Q: The target is an acyl-CoA dehydrogenase/oxidase C-terminal domain-containing protein from the Terrabacteria group.

Target sequence: MAAVENGRLVVASRALGLAQACLEESVNYAKDRIVLGQAIANYQLVQSKITDMSVGIEAARFLTYRLAWLRDQGVERARKEAGMAKMYAADVAMKSAIDAMQIFGAYSVSDEYPIGRYARNAKVLQIVEGNNDLQRVLIAEYELGIRKEKAKQKV

Starting binder: NSMAEAAAKGRRIAESGESEEVKARVKELLRQGRDEEQVRYIEEQLGLSFLDAIALAERLWLTVFREER

Predicted starting complex, target first:
């Protein structure tokens, strides 16, 4: 598998770890934080954000693990699959960080909690290793049949 | 061999007391921003498939993010 595709895969694995950290911090905080007489884990708007994180992370993990599995099978080029994994995992990490900030409320910007740092890190992941707008173009070109693999240019 | 098996294996290795020197080295590589080297190191030192190595790397990233406050 080409070096650029490996770089996107590794960024995707980092994004998964970050998104999972957002989920775990959110779950812990929601179970401890009391508002209007109960833990906020009991409010459906909080539950909806937890669900979105959980489902999004699982979907991103499938795309990322598929790419890793293709390498184990000896696939030389998987440009579309690498773009999918990197773009989606980074977007899920960012969405998860934003939703976690909403769950934490005003404490999301406090140095006492890592959520603000997670949000900044998630934004970086959308930018590096080919920003997500470039991944969108790449994926669309493959689906439209207007992009050719460059395998013939390799030694 | 399944993706679920890789995820479970990565979690088990990350949370266990085994391979502590390898895991510590991997976390140091992650903190230095040497992302591609850490996955290769996992594959080589633990004899894992690339899928299993990525699953472990994900769990070690989680640990790194939680350890930095």
């Amino acid at each position: 598998m080409a070096a650029v595709e490996n770089g996107r895969l590794v960024v995707a694995s980092r994004a998964l770890g970050l998104a999972q950290a957002c989920l775990e911090e959110s779950v812990n905080y929601a179970k401890d934080r009391i508002v209007l007489g109960q833990a906020i884990a009991n409010y459906q708007l909080v539950q909806s954000k937890i669900t979105d994180m959980s489902v999004g992370i699982e979907a991103a993990r499938f795309l990322t693990y598929r790419l890793a599995w293709l390498r184990d099978q000896g696939v030389e080029r998987a440009r579309k699959e690498a773009g999918m994994a990197k773009m989606y995992a980074a977007d899920v990490a960012m969405k998860s960080a934003i939703d976690a900030m909403q769950i934490f409320g005003a404490y999301s910007v406090s140095d006492e909690y890592p959520i603000g740092r997670y949000a900044r890190n998630a934004k970086v992941l959308q930018i590096v290793e080919g920003n997500n707008d470039l991944q969108r173009v790449l994926i669309a070109e493959y689906e439209l049949g207007i992009r050719k693999e460059k395998a013939k240019q390799k030694v | 061999n399944s993706m679920a098996e890789a995820a479970a294996k990565g979690r088990r290795i990350a949370e266990s007391g085994e391979s502590e020197e390898v895991k510590a080295r991997v976390k140091e590589l992650l903190r230095q921003g040497r992302d591609e080297e850490q996955v290769r190191y996992i594959e080589e030192q633990l004899g894992l498939s690339f899928l299993d190595a990525i699953a472990l790397a994900e769990r070690l990233w989680l640990t790194v993010f939680r350890e930095e406050r």

A: All structures and effects on binding here are computed estimates, untested by experiment.

Q: Round 1 changes the binder's M to I at position 3 and F to Y at 65. Is that predicted to improve on the starting design?

A: No, they are roughly equal, so the start stays. Binder I3 keeps the target's F62 and Y65 but loses its R66. The binder's new tyrosine hydrogen-bonds to target R14, while giving up contacts with G17 and R117.

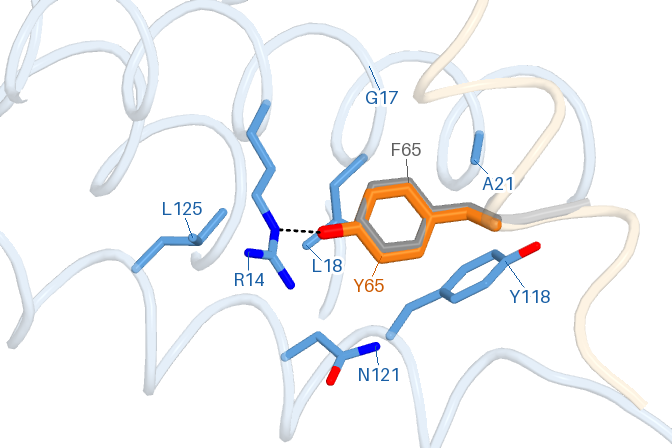
F to Y at binder position 65 near target R14, L18 and Y118, with the old side chain gray, the new one orange and target residues blue. Here and below, any dashes link polar atoms that lie close in one sampled model; the discussion ignores those that don't recur across predictions.

Q: Would L to I at position 51 with A to F at 55 outcompete the start?

A: No, it would plausibly lose by a wide margin. Both positions, in the binder's fourth helix, still lie against target Y65, and position 51 keeps its backbone hydrogen bond to target D72. These contacts do not explain the drop.

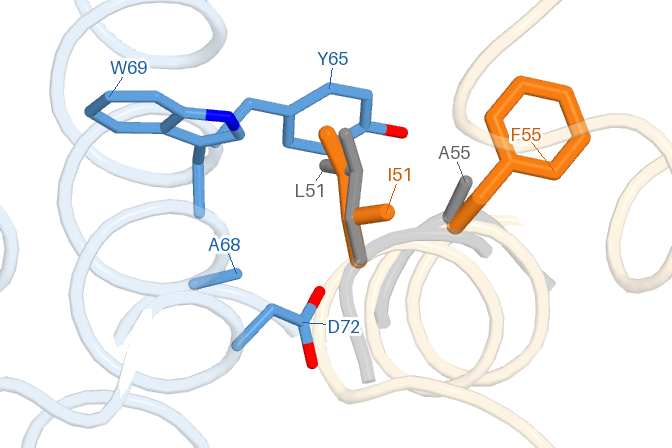
L to I at 51 and A to F at 55, beside target Y65, A68 and D72.

Q: Are E to D at position 58, R to E at 66 and R to M at 69 predicted to harm or help the complex?

A: To harm it greatly. Binder D58 keeps the glutamate's contacts, but position 66 trades salt bridges with target E24 and E25 for a negative charge close to E24. Binder M69 also loses target E112. Repulsion is a likely contributor, though no change is isolated.

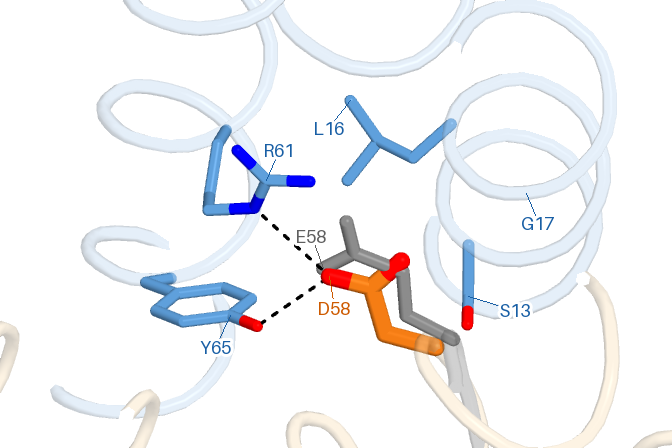
E to D at 58, beside target L16, R61 and Y65.

Q: With L to M at position 51, E to Y at 58 and R to H at 66, is the binder predicted to hold on more tightly?

A: Seemingly not; its grip loosens sharply. Binder M51 swaps target A68 for W69. Binder Y58 and H66 still hydrogen-bond to the target, but the salt bridges to its R61, E24 and E25 disappear. Neutral hydrogen bonds may be poor substitutes for those charge pairs.

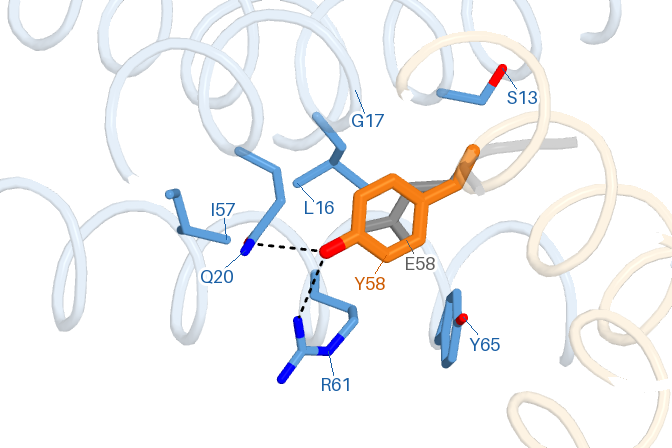
E to Y at 58, beside target L16, Q20 and R61.

Q: Is I to L at position 54 with W to E at 61 a predicted improvement?

A: No, a large step backward. Binder I54 spans target L9, S13, Y65 and A68, whereas leucine, branching farther from the backbone, reaches only the first two. Binder E61 gains a salt bridge with target R14, but the pair still fares badly, perhaps from poorer packing.

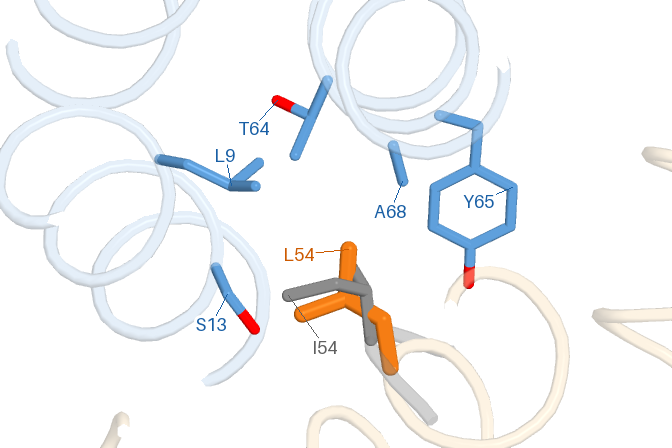
I to L at 54, among target L9, S13, Y65 and A68.

Q: Would I to Y at position 54 with E to M at 68 beat the start?

A: No, it would plausibly lose. Tyrosine at 54 also misses target Y65, and the binder's third helix loses salt bridges to target R14 and R71. Binder M68 keeps its backbone bond to target R117, so suspicion falls more on the bulky ring.

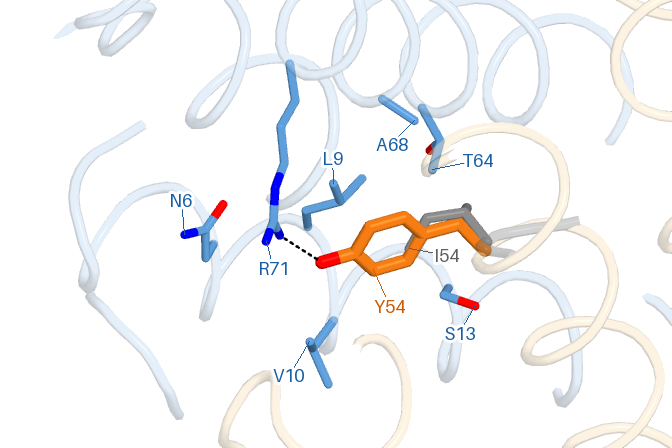
I to Y at 54, beside target L9, S13 and A68.

Q: Are A to F at position 7 and W to Y at 61 expected to harm or help?

A: Neither; they are roughly neutral. Binder F7, in the first helix, reaches target R61, and binder Y61 keeps target R14 while adding S13. The extra contact brings no clear gain, and the start remains the best design so far.

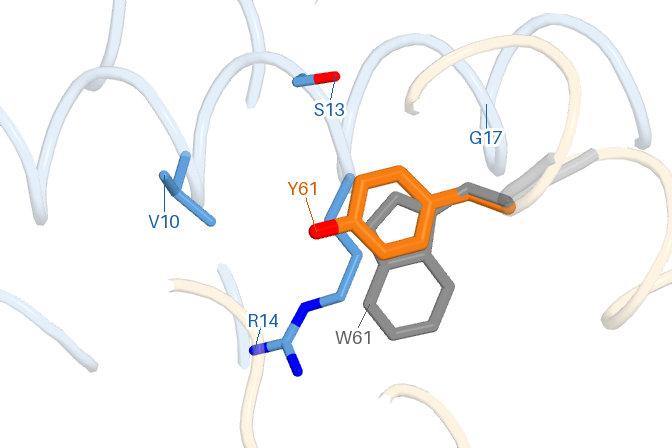
W to Y at 61, beside target S13 and R14.

Q: Does M to F at position 3 with F to Y at 65 give a tighter predicted hold?

A: Seemingly yes, and both changes carry forward. Binder F3 keeps methionine's contacts with target F62, Y65 and R66 and adds W69. Binder Y65 retains most of phenylalanine's contacts. This variant differs from round 1 only at position 3, which suggests that a broad ring suits this aromatic patch better than isoleucine does.

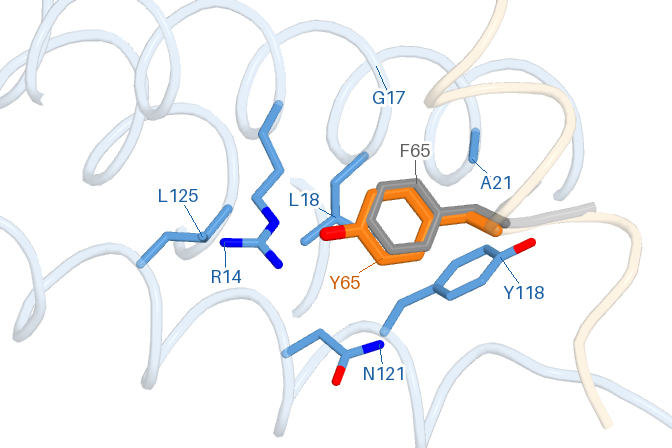
F to Y at 65, among target R14, L18, Y118 and N121.

Q: Do A to H at position 7, L to M at 30 and L to V at 48 improve on that design in the predictions?

A: Yes, and all three are kept. Where alanine only grazed target Y65, binder H7 hydrogen-bonds to it and rests against both it and target R61. Binder positions 30 and 48 make no lasting target contact. Histidine is the visible gain, but the others could act through the binder's fold.

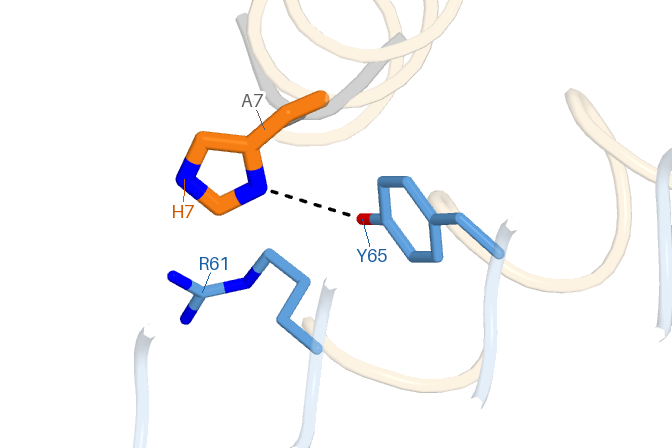
A to H at 7, beside target R61 and Y65.

Q: Would W to F at position 61 with Y to M at 65 outcompete the best design so far?

A: No, it would plausibly lose. Binder F61 still touches target R14. Binder M65 keeps target L18, Y118 and N121 but loses both packing and a hydrogen bond with R14, suggesting that a ring fills this site better than a flexible chain.

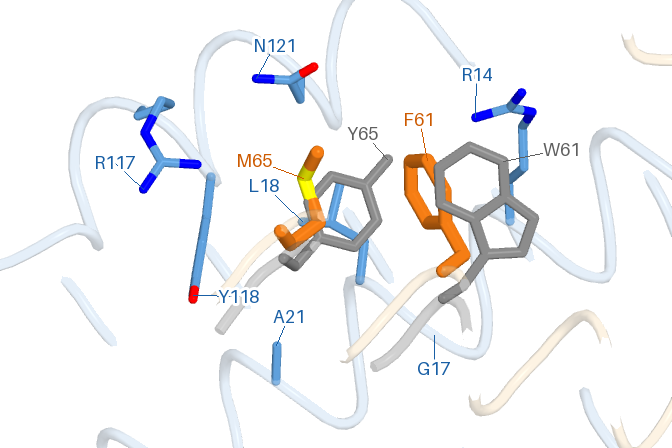
Y to M at 65 and W to F at 61, near target R14, L18 and Y118.

Q: Are F to K at position 3, E to Q at 58 and L to V at 62 predicted to harm or help?

A: To harm. Binder K3 loses target R66 and W69. Binder Q58 finds hydrogen bonds to target S13 and T64 but, being uncharged, forfeits the salt bridge to R61. The shorter binder V62 trades target E24 for G17. Any of these could contribute.

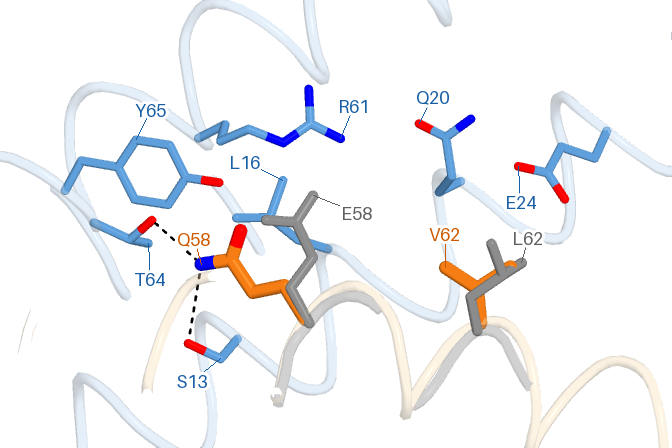
E to Q at 58 and L to V at 62, near target S13, Q20, R61 and T64.

Q: Is a tighter hold expected from E to L at position 58, L to E at 62 and R to M at 69?

A: Seemingly not; the grip loosens. Binder L58 keeps only target L16, losing the polar links to R61 and Y65. Binder E62 brings a negative charge near target E24, whose salt bridge with binder R66 disappears. Binder M69 makes a backbone bond to target R117, where arginine was only loosely engaged. Poorer charge matching is a reasonable explanation.

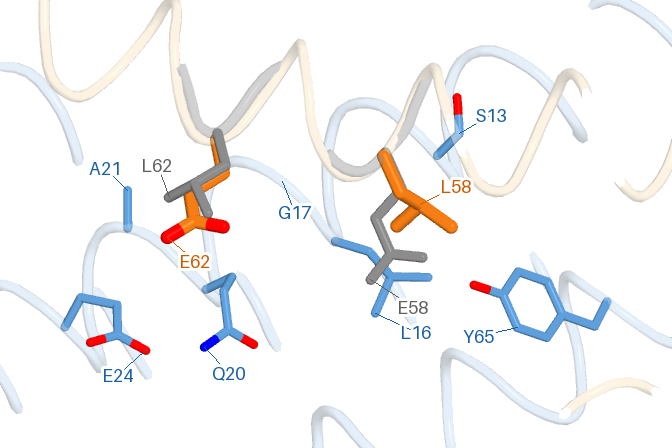
E to L at 58 and L to E at 62, near target L16, Q20 and E24.

Q: Is H to Q at position 7 with E to D at 36 a predicted improvement?

A: No, it is roughly equal and is not kept. Binder Q7 still lies against target R61 and Y65 without histidine's hydrogen bond, so that bond appears dispensable. Binder D36 loses only faint contacts with target A3 and G7.

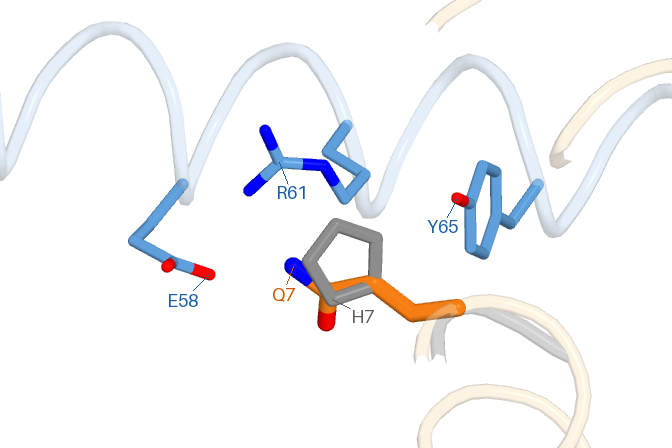
H to Q at 7, beside target R61 and Y65.

Q: Would Q to F at position 38 with E to K at 68 outcompete the best design so far?

A: Plausibly not; they look evenly matched, so neither change stays. Binder F38 settles against target V10, which glutamine only brushed. In the binder's tail, K68 loses the salt bridge and backbone bond to target R117. The effects may cancel, or both may be small.

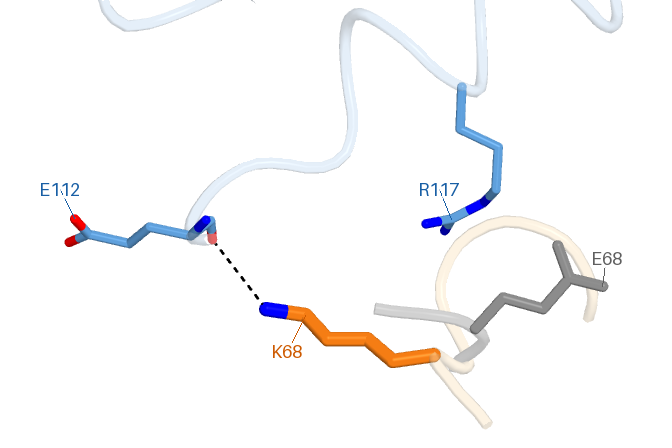
E to K at 68, near target E112 and R117.

Q: Are I to P at position 54 and R to Y at 66 predicted to harm or help?

A: To harm severely. No reliable bound arrangement emerges, so there are no new contacts to read. Proline lacks the backbone hydrogen a helix needs and may distort the fourth helix, while tyrosine cannot replace binder R66's salt bridge to target E24.

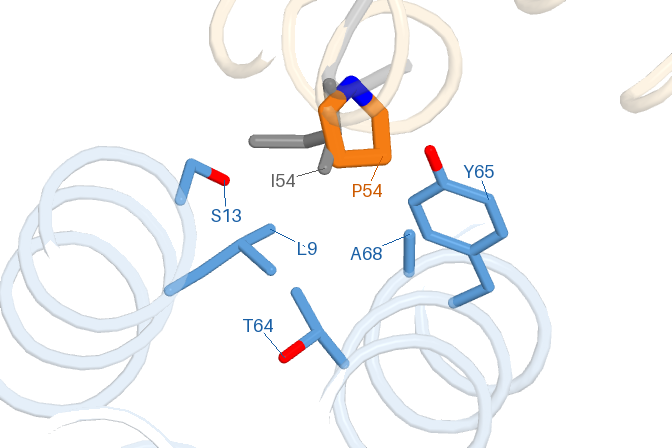
I to P at 54, with target L9, S13, Y65 and A68.

Q: With Q to A at position 38 and E to M at 43, is the predicted hold tighter?

A: Seemingly yes, and both carry forward. Neither new side chain, in the third helix, keeps a steady target contact, and binder E43's salt bridge to target R71 is gone. Binder E36 now rests against target G7 and V10, though near the like-charged E129. The helix may sit better, but the contacts do not clearly explain the gain.

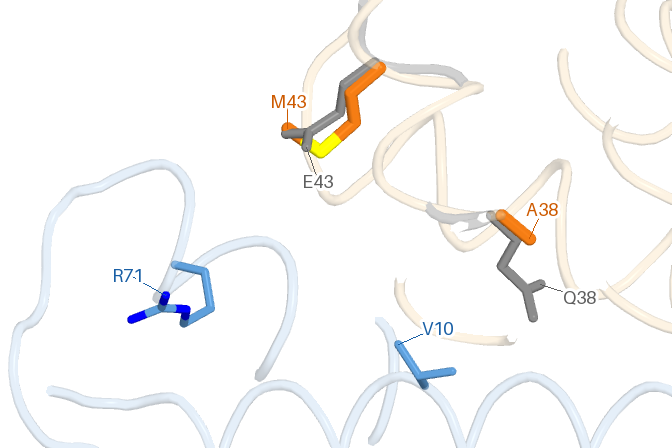
E to M at 43 and Q to A at 38, with target V10 and R71.

Q: Are R to Y at position 59, W to F at 61 and Y to F at 65 a predicted improvement?

A: No, roughly equal, so they are dropped. Binder position 59 hardly engages the target either way, and binder F61 keeps target R14 and adds S13. Binder F65 retains the tyrosine's packing without its hydrogen bond to target R14. Since F61 with M65 fared worse, the ring at 65 seems to matter more than the hydroxyl.

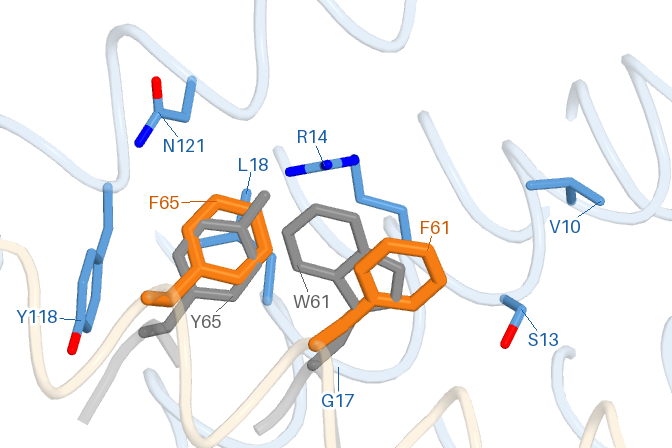
Y to F at 65 and W to F at 61, near target S13, R14, L18 and Y118.

Q: Which design is best overall?

A: The one from round 16, predicted to be far better than the start. It carries binder F3, H7, M30, A38, M43, V48 and Y65.

Final binder: NSFAEAHAKGRRIAESGESEEVKARVKELMRQGRDEEAVRYIMEQLGVSFLDAIALAERLWLTVYREER

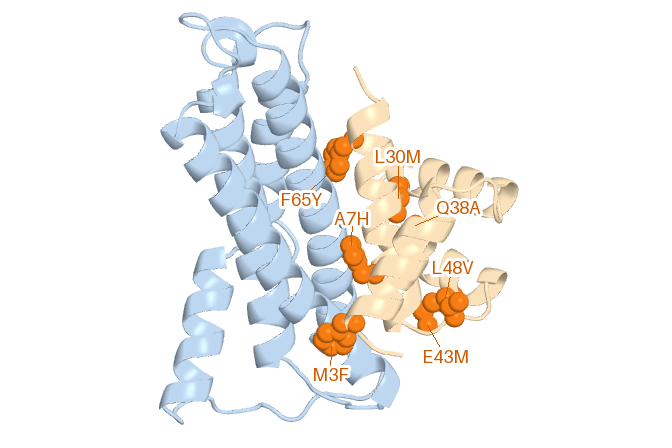
The whole final complex, with the target pale blue, the binder pale orange and side chains that differ from the start as orange spheres.

Q: What does this target want from a binder?

A: The predictions favor a fourth helix combining close packing with matched charges. Binder F50 and L51 cover target A68 and bond to D72 through their backbones, I54 spans target L9 to Y65, and L62 lies against target Q20, A21 and E24. Binder E58 pairs with target R61, and binder R66 with target E24 and E25. Binder positions 61 and 65 suit aromatic rings near target R14, with some freedom over which ring.

In the first helix, they favor phenylalanine at 3 against the target's aromatic patch, and histidine or glutamine at 7. In the third, binder D35 pairs with target R14, while the salt bridge from position 43 appears expendable.

They disfavor acids facing target E24, losing the charge at binder position 58 or 66, reshaping I54, methionine at 65, and isoleucine at 51 together with phenylalanine at 55. Because the changes came in groups, these preferences are inferences about each position.